# Autophagy-related protein 1 and a 65-residue minibinder

Our target is autophagy-related protein 1 from *Exophiala dermatitidis*, possibly just one domain of it.

Target sequence: MDSADSQDMIVVHPPPGTRYLSHGFAAHLYVTLDREFVIKRPKGFVGYDDSWDIFRGLVDNERKIYERLGDHDGVIGYRGYDETSGSIQLVCASDGDLTDFIHNRPKPDQTIRSQMMRHIADTLLYIYSRNVAIQDIKTDNVLMHHGMPKICDFTQGILYPLTEKMRDVCPKEVLNRDLLGLGCVLYSIST

Starting binder, our first parent sequence: LKIKPLTKKEIQKEGPENDYEIFFMNSKGEMAQFFFKTAKEARAFKKEHKKDGILILFKVEKNRR

Predicted complex (target, then binder):
Amino acid sequence: MDSADSQDMIVVHPPPGTRYLSHGFAAHLYVTLDREFVIKRPKGFVGYDDSWDIFRGLVDNERKIYERLGDHDGVIGYRGYDETSGSIQLVCASDGDLTDFIHNRPKPDQTIRSQMMRHIADTLLYIYSRNVAIQDIKTDNVLMHHGMPKICDFTQGILYPLTEKMRDVCPKEVLNRDLLGLGCVLYSIST
Amino acid sequence: LKIKPLTKKEIQKEGPENDYEIFFMNSKGEMAQFFFKTAKEARAFKKEHKKDGILILFKVEKNRR
């Protein structure tokens, strides 16, 4: 798509059949008109400037992590990839992120909170069993979809070779950052 | 020029309210984002900091109708 008004400006239009949803650091986010999917499109475009490959690389890293994890009840649904734009298609969570859920709603009862906490912890164990570290675990990156928490946003994640044991290749600092993030999320749900 | 990456919450707050975004990267690879309501403000910022690093100006179209 060409720049509409100026050669010093990149004009970014929503993909067809979507509307603007929000910004991320590496990407612009759009929602399909039926609200079924989010399109996450990296900032910058092929052939513009090699320094902008960073954003494509961050979204590609996230894509590769979704592909390694496959479908799992604790991870937001990954539904597609457009090689031309570098965009990924994700399930649009029905109830936003956990930060808003905690701040804008009455607390669920203790049984529901415990189920959410256990589900998130079990999901981290699953992700680590696939030799993935997350590095950005926080309530902003847990989405609520039909009552189920779903971990999202793997742009900062680390893929380790499946031929290695996670304990042998994942530095303790990396593990500790993820455990601290998990602890903060669980604390936020429990209180 | 201060290099402080915006948090996810700050980006989510600023992005919808501002149509113009500058991405900045200095020679050390440090990155920052800046948001502006008008093209004039964004272009002035880009001109002022042209020698400080790489600046790319986006106009992010929103479906306002």

Everything I'll describe, both the structures and the verdicts on binding, is a structure prediction model's opinion of the interface; nobody measured any of it at the bench.

## The middle of the sheet: strands 2 and 3

Let's talk about Q33K. Q33 sat on the binder's second strand, where its side chain lay against the target's F25. The edit swapped a neutral, polar side chain for a longer, positively charged one.

It was predicted to hurt binding to the target, and by a wide margin, so the parent sequence stayed as it was. The model could not settle on a placement for this mutant, which leaves no new contacts to read. A likely reason is charge: the target's K43 is close by, and two positive side chains repel each other.

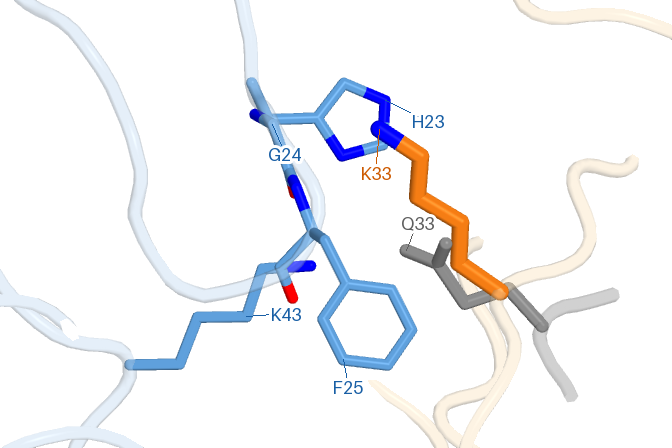
Close-up of Q33K, with the old side chain in gray, the new one in orange and the target's H23, G24, F25 and K43 in blue. Here and below, any dashes link polar atoms that lie close in one sampled model; only those that persist from model to model count as bonds in the text.

Next came I56V, on the third strand. In the parent sequence, I56 rested against the target's Y48 and W52, a greasy side chain on two aromatic ones. Valine is also greasy, but one carbon smaller.

Of the two, the parent sequence and the I56V mutant, the predicted better binder of the target was the parent sequence. V56 lost both aromatic neighbors and made only slight contact with the target's I10. Further off, E21 lost its H-bond to the target's H23, and V60 came away from H23 too. The smaller side chain probably filled the space near W52 less well.

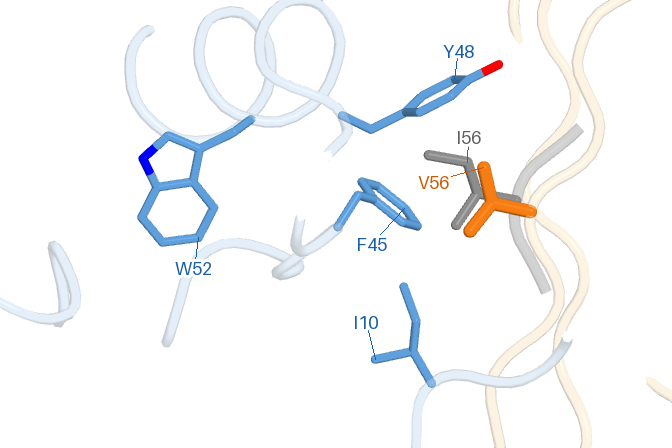
Close-up of I56V, with the target's I10, F45, Y48 and W52 drawn.

## The first strand

E21 was a busy residue in the parent sequence. From the binder's first strand it made H-bonds to the target's H23 and H28 and a salt bridge with the target's K43. The edit was E21Q, which keeps nearly the same size and shape but removes the negative charge.

If E21Q was applied to the binder, binding was predicted to go down, and a long way down. The parent sequence was kept. Again the model gave no placement it trusted, so we can't say which contacts survived. The plain inference is that the charge mattered: glutamine can still form H-bonds, but it cannot form a salt bridge with K43.

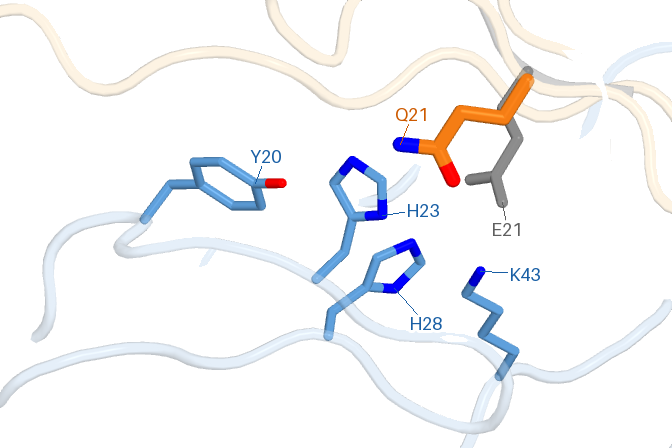
Close-up of E21Q, with the target's Y20, H23, H28 and K43 drawn.

Farther along the same strand was M25, which only grazed the target's I54. The edit, M25V, traded a long, flexible side chain for a short, branched one.

Note on M25V: predicted binding went down, and the parent sequence carried on unchanged. V25 no longer held any steady contact with the target. Q33 picked up an H-bond to the target's K43, but P16 lost its packing against the target's Y20, and V60 lost H23. Valine was probably too short to reach what methionine had reached.

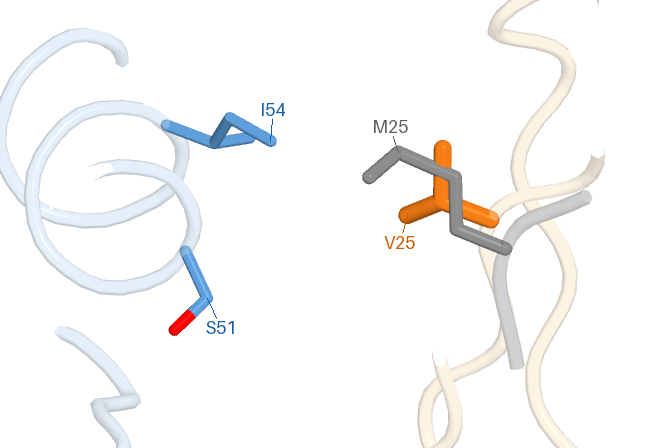
Close-up of M25V, with the target's S51 and I54 drawn.

## The second helix, then the sheet again

On the binder's second helix, R43 lay near the start of the target chain, lightly touching S6 and M9. The edit was R43H.

After R43H, the affinity for the target was predicted to be lower, and the parent sequence was retained. H43 touched the same two target residues just as lightly, so the local contacts don't explain the drop. The whole pose shifted, though, and contacts from P16, E21 and V60 to the target's Y20 and H23 were lost. One possible factor is that histidine is shorter than arginine and much less reliably charged.

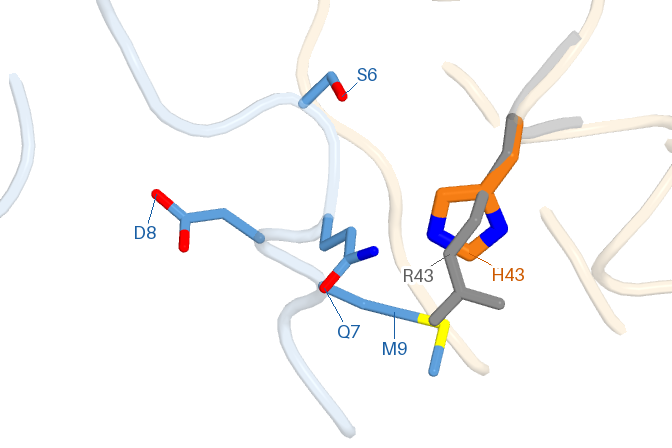
Close-up of R43H, with the target's S6, Q7, D8 and M9 drawn.

Let's talk about V60I, back on the third strand. V60 nestled among the target's Y20, H23 and H28. Isoleucine adds a single carbon and stays just as greasy.

It was predicted to hurt binding to the target, so V60 remained in the parent sequence. I60 kept Y20 but lost both histidines, while P16 lost Y20 and E21 lost its H-bond to H23. Since the chemistry barely changed, size is the natural suspect: the extra carbon may not have fitted among those three side chains.

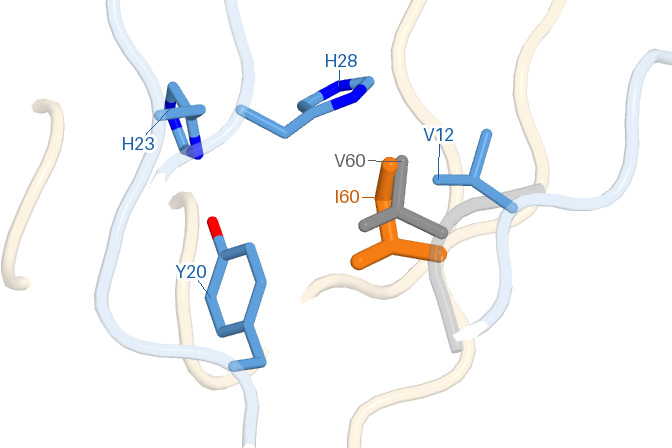
Close-up of V60I, with the target's V12, Y20, H23 and H28 drawn.

F35, on the second strand, packed its aromatic ring against the target's H23. The edit F35L kept a greasy side chain there but took the ring away.

Of the two, the parent sequence and the F35L mutant, the parent sequence was the predicted better binder. L35 still packed against H23, but P16 lost the target's Y20 and Q33 lost F25. Leucine cannot stack ring against ring with a histidine, which may be part of the cost.

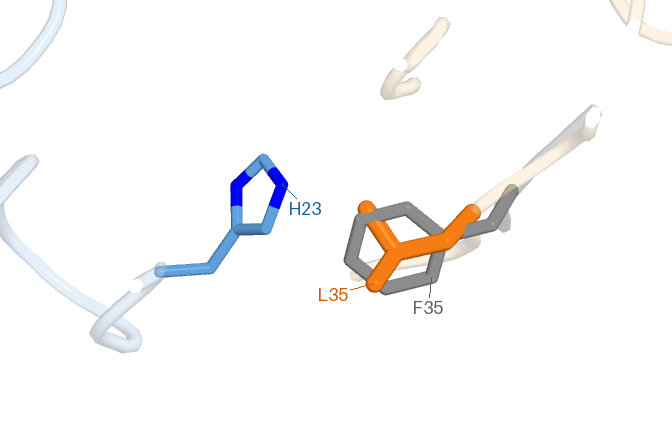
Close-up of F35L, with the target's H23 drawn.

## Position 56 and the second helix

We now return to position 56, where the parent sequence still had isoleucine against the target's Y48 and W52. This time the edit was I56P.

If I56P was applied to the binder, binding was predicted to go down sharply, and the parent sequence stood. The model had no confidence in any placement of this mutant. Proline is a poor fit for the middle of a strand, because its backbone nitrogen has no hydrogen to give to a neighboring strand. The damage was therefore probably to the binder's own sheet as much as to the contact with W52.

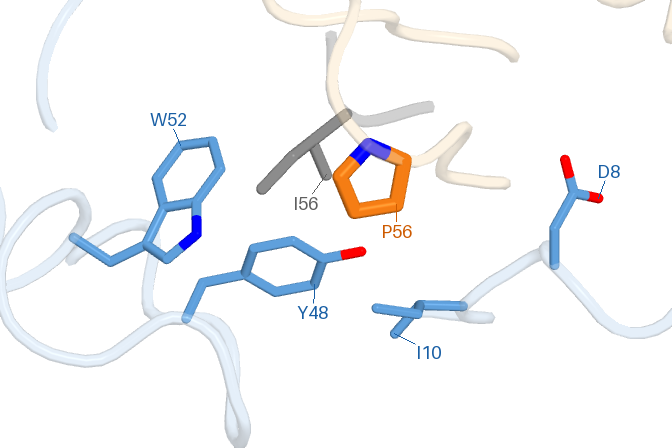
Close-up of I56P, with the target's D8, I10, Y48 and W52 drawn.

At the same position, starting from the same isoleucine, the next edit was I56T. Threonine is about the size of valine, but it carries a hydroxyl group.

Note on I56T: predicted binding went up. This mutant became the new parent sequence, so T56 is present in everything that follows. T56 packed against the target's W52 and also formed an H-bond to it. Elsewhere the contacts were reshuffled: the backbones of I11 and G15 gained H-bonds to the target's H23, while E21 gave up its H-bond to H23 and its salt bridge with K43. Because valine, so similar in size, was predicted to do worse, the hydroxyl is the likely source of the gain.

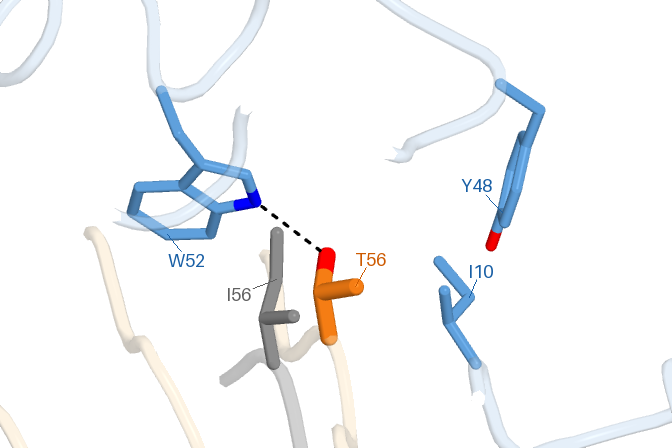
Close-up of I56T, with the target's I10, Y48 and W52 drawn.

In the new parent sequence, R43 on the second helix had a firmer role, packing against the target's D8 and forming a salt bridge with it. The edit R43K kept the positive charge on a different side chain.

After R43K, the affinity for the target was predicted to be about the same, and the parent sequence kept its arginine. K43 lost D8 and only brushed the target's S6, while K59 gained packing against V11. The salt bridge with D8 was evidently not decisive in the model's view, perhaps because the positive charge was still in the neighborhood.

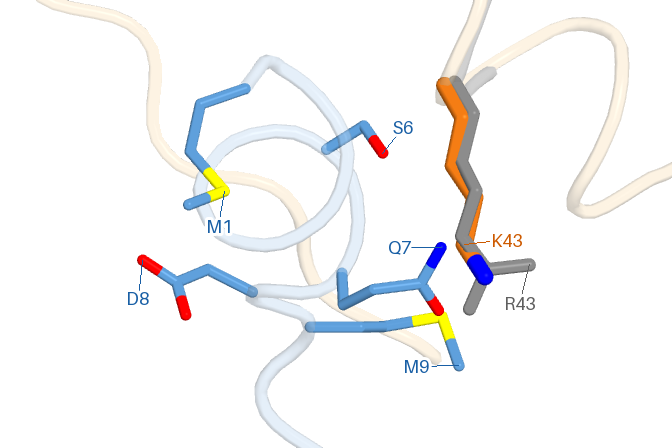
Close-up of R43K, with the target's M1, S6, Q7, D8 and M9 drawn.

## Strands 3 and 2, around V12 and K43

Let's talk about F58Y. F58, on the third strand, packed against the target's I10, V12 and G44. Tyrosine keeps the ring and adds a hydroxyl at its tip.

It was predicted to hurt binding to the target, so F58 stayed in the parent sequence. Y58 touched the same three target residues. E21 even regained its H-bond to H23 and its salt bridge with K43, while the backbone H-bonds from I11 and G15 to H23 disappeared. The contact list doesn't account for the loss; a polar hydroxyl placed in greasy surroundings is a reasonable guess.

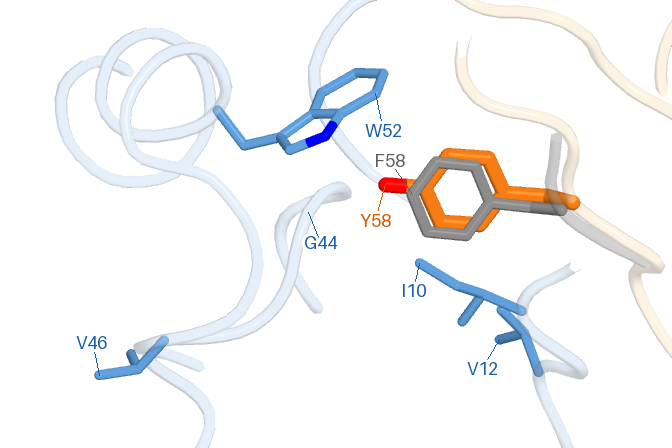
Close-up of F58Y, with the target's I10, V12, G44, V46 and W52 drawn.

Position 33 came up again with Q33T. In this parent sequence, the side chain of Q33 formed H-bonds to the backbone of the target's F25 and to K43. Threonine is polar too, but shorter.

Of the two, the parent sequence and the Q33T mutant, the parent sequence was predicted to bind far better. T33 hardly reached K43 and lost F25 altogether. Gains by E21, M31 and V60 elsewhere did not rescue it. Threonine was probably too short to make both of glutamine's H-bonds.

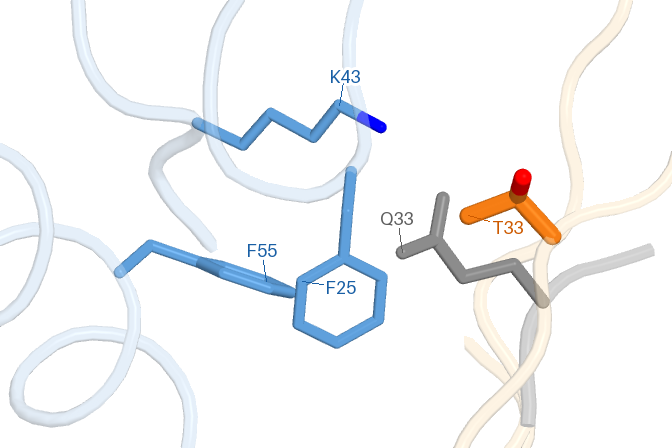
Close-up of Q33T, with the target's F25, K43 and F55 drawn.

## The first helix, the third strand and the tail

P16 sat at the end of the binder's first helix. In the current parent sequence it had no steady contact with the target. The edit was P16R, a rigid side chain exchanged for a long, charged one.

If P16R was applied to the binder, binding was predicted to go up. R16 joined T56 in the new parent sequence. R16 itself only skimmed the target's Y20. Around it, E21 regained its H-bond to H23 and its salt bridge with K43, K9 packed against T99, and the backbone H-bonds from I11 and G15 to H23 were lost. Much the same exchange accompanied F58Y, which was predicted to do worse, so it can't be the whole story. The cause remains unclear.

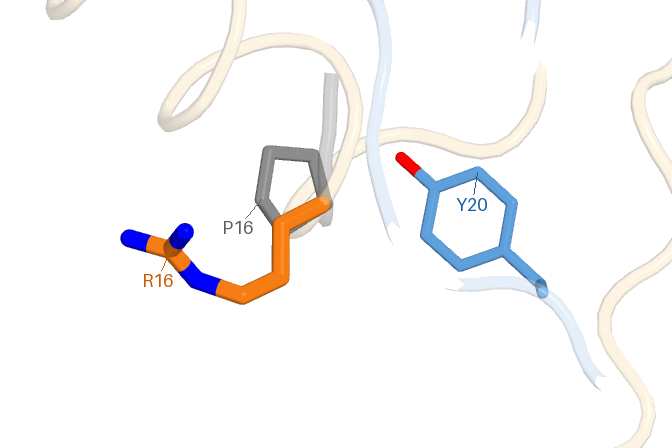
Close-up of P16R, with the target's Y20 drawn.

Near the end of the chain, R64 lay in a loop and made no steady contact with the target. The edit was R64Y.

Note on R64Y: predicted binding stayed about where it was, and the parent sequence kept R64. Y64 did pack against the target's Y20, one aromatic side chain on another, yet the prediction gave no credit for it. K62 already covered Y20 in the starting pose, so the new contact may have added little.

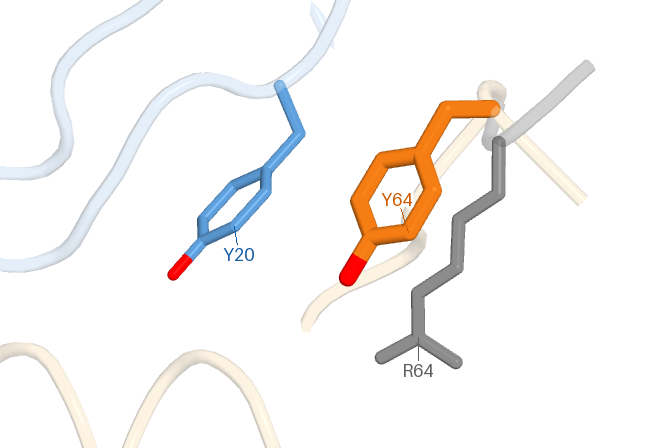
Close-up of R64Y, with the target's Y20 drawn.

F58 was edited once more, now as F58K. In the parent sequence the ring packed against the target's I10 and V12, and lysine would put a charge there instead.

After F58K, the affinity for the target was predicted to be much lower, so F58 was kept. The model found no placement it trusted. A charged side chain is costly to bury against isoleucine and valine, which is the likely reason.

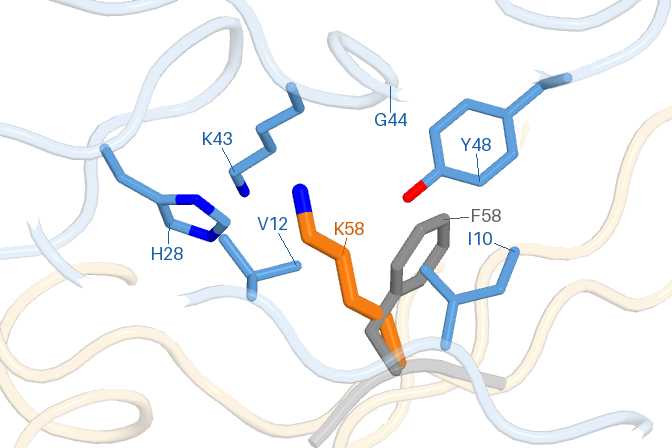
Close-up of F58K, with the mutant laid onto the earlier design's pose and the target's I10, V12, H28, K43, G44 and Y48 drawn.

Finally, the last residue of the chain. R65 just touched the target's R19, and the edit was R65Q, which removed its charge.

It was not predicted to change binding to the target noticeably, and R65 stayed. Q65 had no steady contact at all. So faint a touch, between two positive side chains, was probably worth little to begin with.

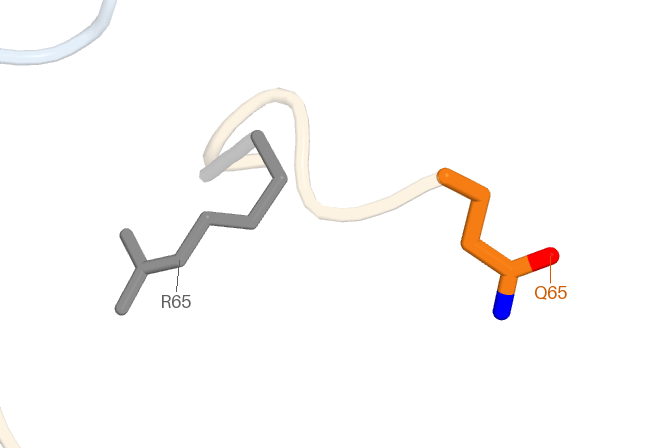
Close-up of R65Q, with the old binder laid onto the new pose and no target residue close enough to be drawn.

## The best design

The best design was the starting binder with two edits, I56T and P16R. It was predicted to bind far better than the start.

Final sequence: LKIKPLTKKEIQKEGRENDYEIFFMNSKGEMAQFFFKTAKEARAFKKEHKKDGILTLFKVEKNRR

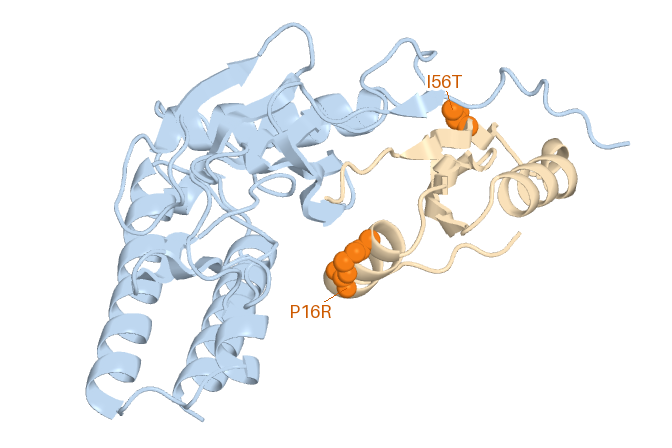
The whole final complex, with the target in pale blue, the binder in pale orange and the side chains that differ from the start as orange spheres.

## What this target wants from a binder

The predictions favor a binder whose sheet presents a different chemistry at each point. Opposite the target's K43 and histidines, position 21 wants a negative charge; matching its shape without the charge was not enough. Position 33 wants a neutral, polar side chain long enough to reach both F25 and K43, so avoid a positive charge or a short side chain there.

Facing W52, position 56 favored a small side chain with a hydroxyl. A purely greasy one of similar size did worse, and proline should be avoided. Position 58, against I10 and V12, wants a plain greasy ring, with no hydroxyl and certainly no charge. Positions 60 and 35 favored the valine and phenylalanine already there, and position 25 favored methionine's reach, though each of these rests on a single edit.

At position 43, lysine did as well as arginine and histidine did worse, which suggests keeping a dependable positive charge. Arginine at position 16 helped for reasons the contacts don't reveal. The tail at 64 and 65 tolerated change, so it is a poor place to look for large gains.

Other contacts in the final model were never tested by an edit. K8 and K9 on the first helix form salt bridges with the target's D153, D97 and D100, and the backbone of the third strand pairs with I10 and V12. Until someone tests them, the cautious choice is to leave them alone.